The starting design was a 112-residue nanobody, modelled with all three CDRs and part of its framework against a patch of helices and loops on an HhH-GPD domain-containing protein from a Candidatus Woesearchaeota archaeon.

Target: MSLLNSIYDVLLRSFGSQGWWPILSRAGQRGFDSKGYHKGAYDCLDEDDLFEVCIGAILTQNTSWKNVERALAVLRDEGLLSIERIASASESDIGRAIRSAGYYNQKAKKLKAFARSVLDEYGSLSSLFSSKNAREFLLSIWGIGPETADSMLLYAGGWPVFVVDAYTKRICSRLGICSSKASYDELQSMFHSAIERRPSIYNEYHALLVRLAKSYCVKGVPDCKSCPLSDVCSFNRSKH

Starting nanobody: EVQLVESGGGLVQAGGSLRLSCVASGIIVEYNPVAWYRQPPGNERDWVATITYIRRFYADSVKGRFTVSRDNAKNTLYLQMNSLEPEDTATYYCWDLLPDIWGQGTLVTVSS

In silico complex, binder last:
Amino acid sequence: MSLLNSIYDVLLRSFGSQGWWPILSRAGQRGFDSKGYHKGAYDCLDEDDLFEVCIGAILTQNTSWKNVERALAVLRDEGLLSIERIASASESDIGRAIRSAGYYNQKAKKLKAFARSVLDEYGSLSSLFSSKNAREFLLSIWGIGPETADSMLLYAGGWPVFVVDAYTKRICSRLGICSSKASYDELQSMFHSAIERRPSIYNEYHALLVRLAKSYCVKGVPDCKSCPLSDVCSFNRSKH
Amino acid sequence: EVQLVESGGGLVQAGGSLRLSCVASGIIVEYNPVAWYRQPPGNERDWVATITYIRRFYADSVKGRFTVSRDNAKNTLYLQMNSLEPEDTATYYCWDLLPDIWGQGTLVTVSS
């Protein structure tokens, strides 16, 4: 069993299932907790649910999820939480609704560019996620990089692609299994090679790594004493 | 090596039902996005339905009449087609999106 598989098992045992990606519009409904978290597959997701996941991935850039939750709630209350409504709304109106997510002028442009591009090329998110060109298309949209595109593919589309973020990079570098200069593609390839390409595992692993990064392996001085990975971590071994 | 083999096509009267199968080898259908496309006579291939690990997507023209499903133990994808119309007449292909592999197709003819 590879080190990456052992790490997954330890994190899952320590933290439990995370149930990403939360769908705020579904909070409290059957299968969803009070914050929209869920476990397992949801075959009944509609276009608006897929859209909420996708724009959540854009809105969470450089901000806390609590701030994104507030922005999504305002978008929903103002009737803007659909791809057609965002595509037709002014950037000013979108920016006002998402102010809590920060960088709201840039993010309003990104949301509108995303919505219009998908409608123009595919007509729907269902059609986009059924296209072999989906990743290339998403990456061509202004303001969408690999992390955001792969989050949409994995969490909305159910594609077997691993999502790499800054937390992934920090944890793997500290574990001594990659360089601090490793590229997005190098890290993604590492996970794809070592971990069977199962979307259920990729969903949870990404979420578990974020949980670890926020609770123990923090950016500043990490809490290595309490860290579930303390026995296998090169960073912990070298801090003596 | 990836192979996809469709079967179950045939002649059916309007209003009838038909179930297509796509047996896969070289991939695991549970984990990979696999789609059904159809090519009506003299026309281009049209998307019908897609199944991914946790999502099922349908074209508007078939929503409510067609159901995509899979049997993971047999590594087989299914397309259940109900309330068939003459406009559903086409060669139906299964397609594995990621390695971009097509099956040979199975012909469905819906008589009026």

The structures were computed rather than measured, so every effect on binding is a prediction. Numbering is sequential along each chain and follows no antibody scheme.

CDR1 lay against the target's W159, P160, E196 and R198. CDR2 stretched from the target's L50 and F129, across the backbone of Y155 to G158, to P199 and S200. CDR3 covered target residues S130 to K132, W159 and P160, while framework W47 rested on the target's S126, S127 and S130.

The affinity of the F57→H mutant, in CDR2, was estimated to be far lower than that of the starting design. Phenylalanine had nestled against the target's L50, S126 and F129, whereas the mutant could not be placed reliably. Histidine was probably too polar for this largely hydrophobic spot.

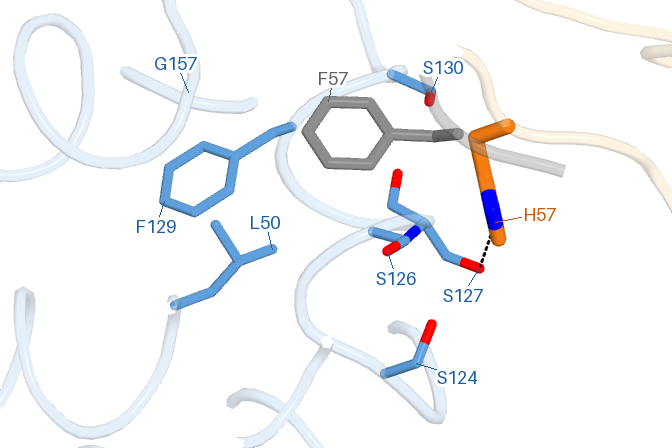
F57→H, with the old side chain gray, the new one orange, and target residues including L50, S126 and F129 blue. These views use one predicted model apiece and draw its polar contacts as dashes; only those that persist from model to model count as bonds in the text.

After F57→I, predicted affinity was also far lower, and no trustworthy complex emerged. Isoleucine is hydrophobic, so the target's L50 and F129 seemed to need something more, perhaps the reach and flat face of a phenyl ring.

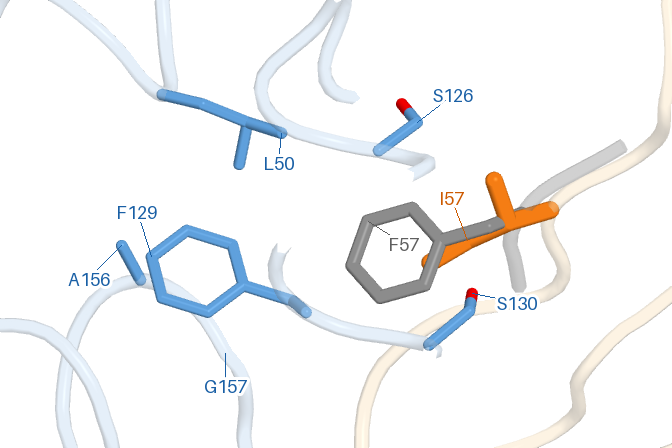
F57→I beside target L50, S126 and F129.

Under P33→K, in CDR1, computed affinity dropped sharply. Proline had rested on the target's W159 and P160, and with lysine the binding mode became uncertain. A long, charged chain was presumably a poor substitute for a compact ring against these nonpolar residues.

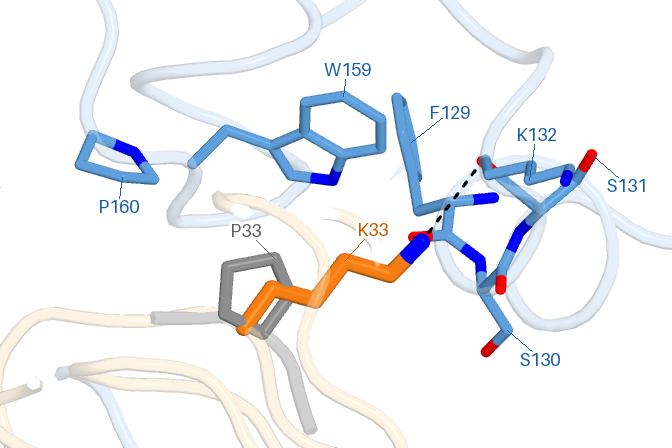
P33→K near target K132, W159 and P160.

With I54→S, in CDR2, the nanobody was predicted to bind more readily, and this mutant became the incumbent. Isoleucine had only grazed the target's Y42, D43 and G158. Serine settled against Y42, and the binder's R55 gained packing against target A156 and G157, suggesting that the smaller residue let the loop seat more closely.

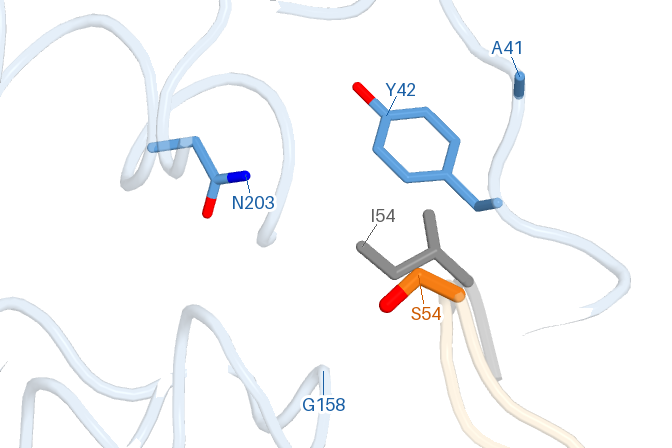
I54→S with target A41, Y42, G158 and N203.

The Y31→G mutant, in CDR1, had a lower estimated affinity than the incumbent. Tyrosine had lain along the target's E196, R198 and P199 and hydrogen-bonded to R198, while glycine merely brushed the surface. A new salt bridge from binder E30 to target R198 apparently could not make up for the missing ring.

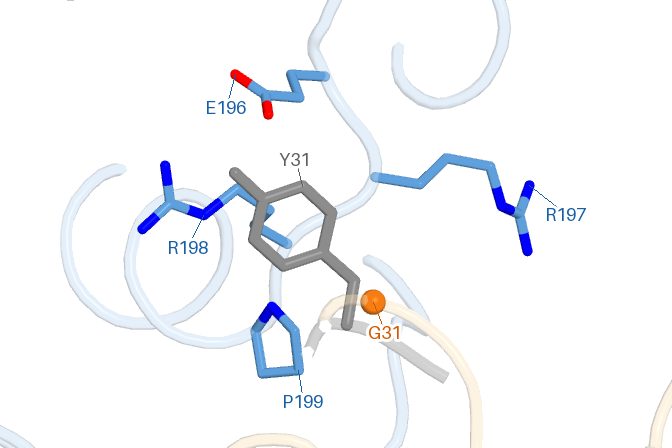
Y31→G alongside target E196 to P199.

After P33→G, modelled affinity was lower. Glycine kept none of proline's steady contact with target W159 and P160. Although the binder's Y37 gained a hydrogen bond, its R55 and L97 lost some packing and its R56 lost a salt bridge to target D43. As with lysine, the missing proline ring was the likely cause.

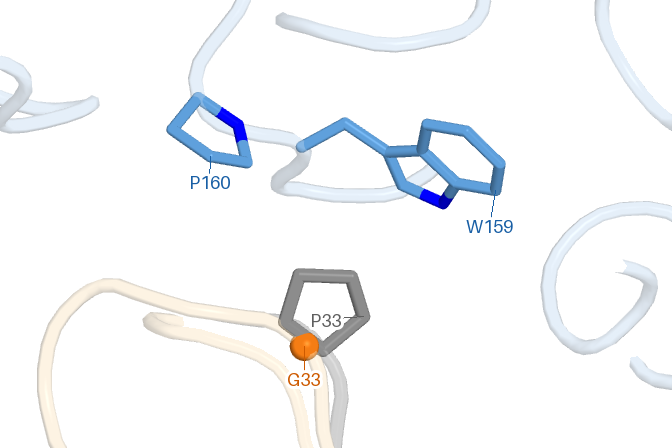
P33→G facing target W159 and P160.

Under F57→T, expected affinity fell steeply, and the mutant found no convincing position on the target. Small, polar threonine probably could not fill the space that phenylalanine had occupied among the target's L50, S126 and F129.

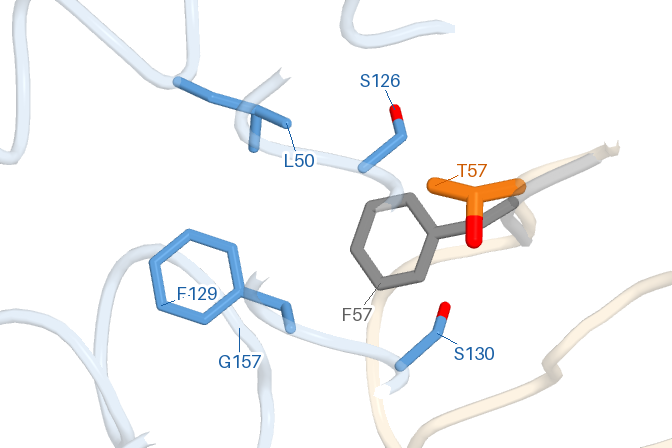
F57→T laid onto the earlier design's pose, near target L50, S126 and F129.

Carrying Y53→E, in CDR2, the nanobody was predicted to bind more readily. Tyrosine had leaned on the target's P199 and S200. Glutamate kept that packing, formed a salt bridge with target R198, and hydrogen-bonded to both the backbone and side chain of S200. A carboxylate suits such a helix start, where backbone NH groups are exposed. The binder's Y31 lost its hydrogen bond to R198, while its Y37 and W47 gained bonds to target S130. The change joined S54 in the incumbent.

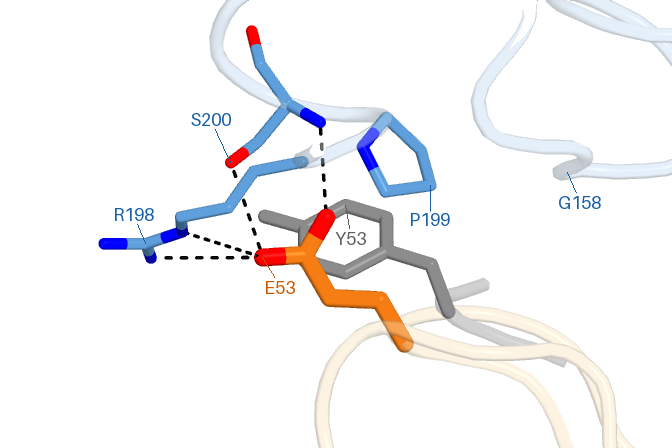
Y53→E beside target R198, P199 and S200.

The affinity of the R55→M mutant, also in CDR2, was estimated to be close to the incumbent's, and arginine stayed. Methionine still touched the target's Y42 but gave up the hydrogen bonds to the backbone of Y155 and A156. Those bonds may have brought little net gain, given the cost of stripping water from arginine.

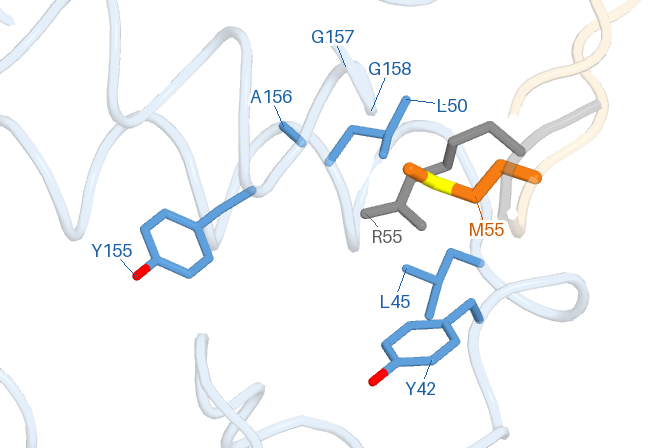
R55→M with target Y42, Y155 and A156.

After E30→P, in CDR1, predicted affinity was higher, and proline was carried forward. Neither residue held a steady contact with the target, but the binder's neighbouring Y31 recovered its hydrogen bond to target R198 and its packing against P199. Proline may have helped indirectly, by stiffening the loop in a useful shape.

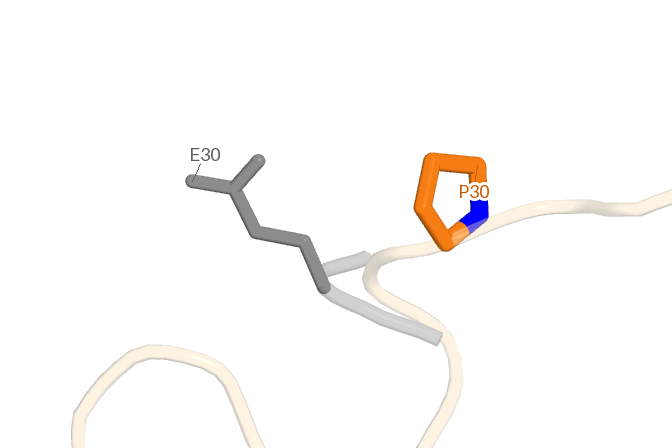
E30→P, with the old binder laid onto the new pose and no target residue close enough to draw.

Under T52→Y, in CDR2, computed affinity moved far downward. Threonine had sat against the target's G158 and hydrogen-bonded to its backbone, but the mutant had no dependable binding mode. So close an approach to the main chain probably left no room for tyrosine.

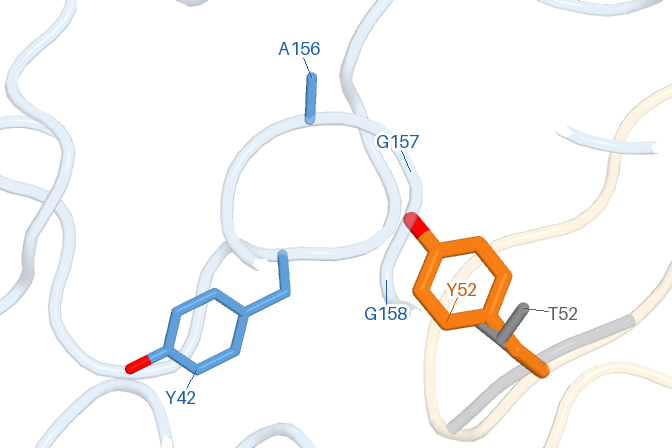
T52→Y near target Y42 and A156 to G158.

With Y31→I, the nanobody was expected to bind less readily. Isoleucine met the target's P160 and R197 instead of R198 and P199, and could not hydrogen-bond to R198. Taken with the glycine result, this suggested that the site rewarded tyrosine's ring and polar tip.

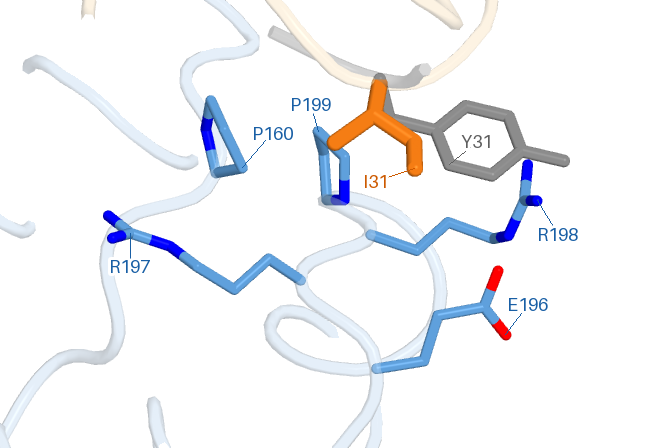
Y31→I among target P160 and E196 to P199.

The L97→S mutant, in CDR3, had an estimated affinity far below the incumbent's. Leucine had pressed against target S130, whereas serine touched W159. The binder's L98 came away from target W159 and P160, and its W47 lost the hydrogen bond to S130, so leucine's bulk may have braced the surrounding interface.

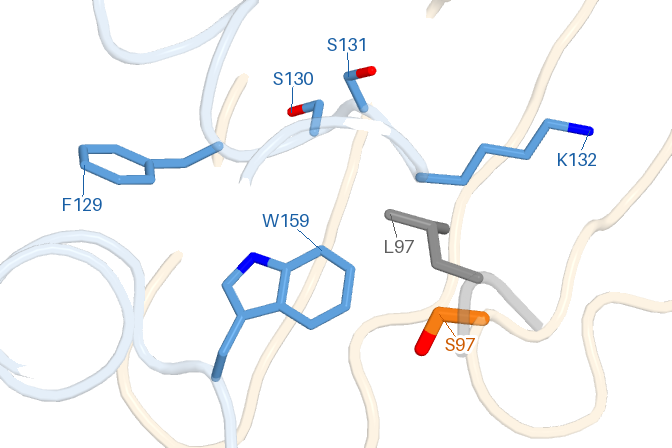
L97→S with target F129 to K132 and W159.

After T50→V, in CDR2, modelled affinity was lower. Valine is nearly the same shape as threonine and still lay against the target's S130, but it could not hydrogen-bond to it. With no other contact altered, the missing hydroxyl was the simplest explanation.

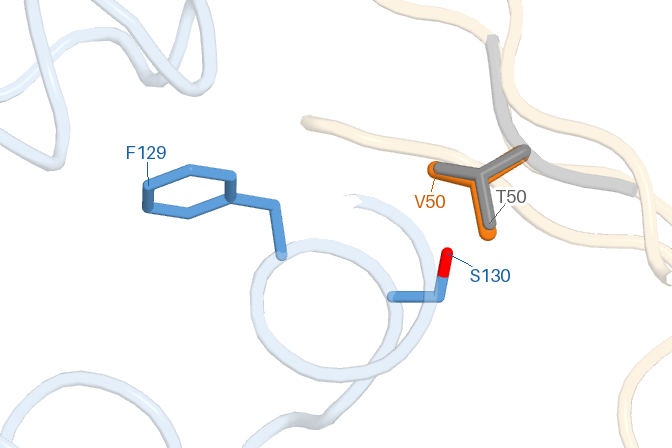
T50→V beside target F129 and S130.

Under N32→E, in CDR1, predicted affinity declined. Both residues only skimmed the target's P160, so their own contacts did not explain the result. The binder's Y31 did lose its hydrogen bond to target R198, which hinted at a disturbed loop.

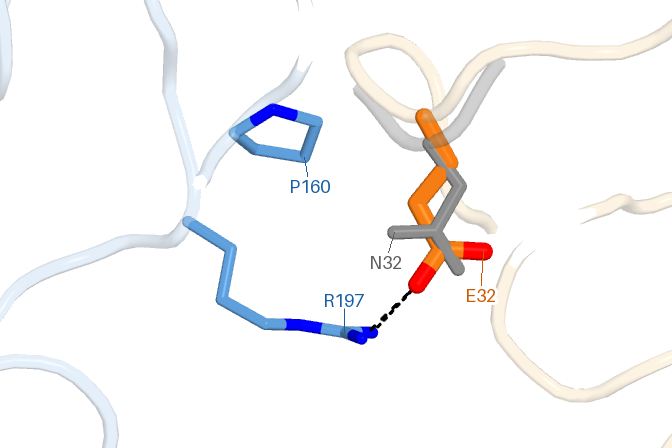
N32→E near target P160 and R197.

Bearing F57→S, the nanobody was predicted to bind far less readily. Serine scarcely reached the target's S126 and S130 and lost the packing against L50 and F129. The binder's R55 moved onto L50 but gave up its bond to target Y155. Once again, the phenyl ring appeared hard to replace.

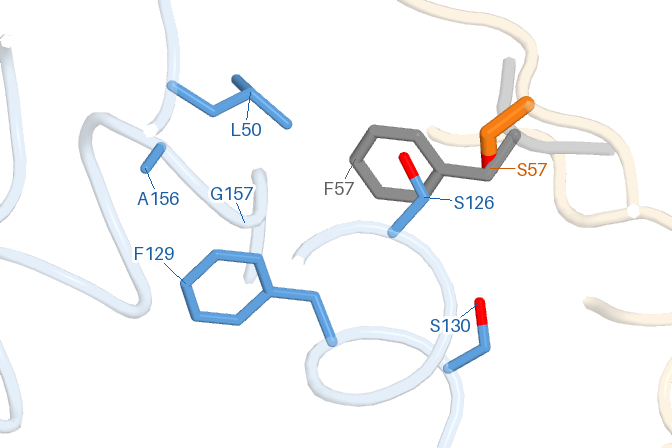
F57→S with target L50, S126, F129 and S130.

The affinity of the E53→W mutant was estimated to be far lower than the incumbent's. Tryptophan spread over the target's Y42, P199 and S200 but forfeited the salt bridge to R198 and the hydrogen bonds to S200. As with the original tyrosine, aromatic packing seemed to be worth less here than a well-placed carboxylate.

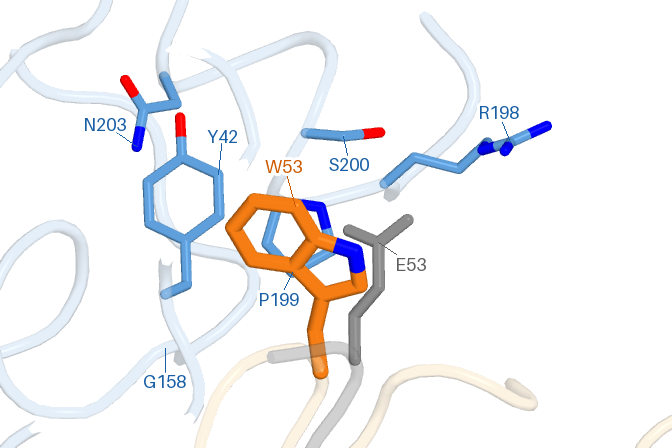
E53→W among target Y42, R198, P199 and S200.

The best design overall combined E30→P, Y53→E and I54→S. It was predicted to bind far better than the starting nanobody, and its interface was modelled with confidence.

Final nanobody: EVQLVESGGGLVQAGGSLRLSCVASGIIVPYNPVAWYRQPPGNERDWVATITESRRFYADSVKGRFTVSRDNAKNTLYLQMNSLEPEDTATYYCWDLLPDIWGQGTLVTVSS

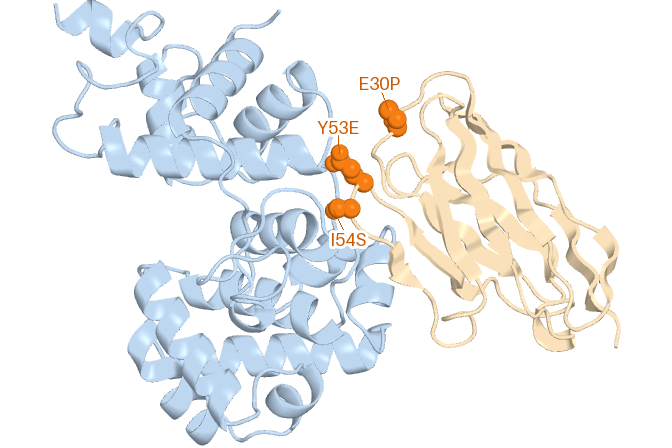
The whole final complex, with the target pale blue, the binder pale orange, and side chains that differ from the start as orange spheres.

Against this target, the predictions favored a binder with nonpolar anchors: phenylalanine at 57 against target L50 and F129, proline at 33 on target W159 and P160, and leucine at 97 beside target S130. Around these they favored specific polar partners, namely glutamate at 53 for target R198 and S200, tyrosine at 31 along R198, and threonines at 50 and 52 for target S130 and the G158 backbone. A small serine was preferred at binder position 54 and a rigid proline at 30, while 55 accepted either arginine or methionine.

They argued against shrinking the anchors or making them polar, crowding position 52, putting an aromatic ring at 53 or glutamate at 32, and removing the ring at 31 or the hydroxyl at 50.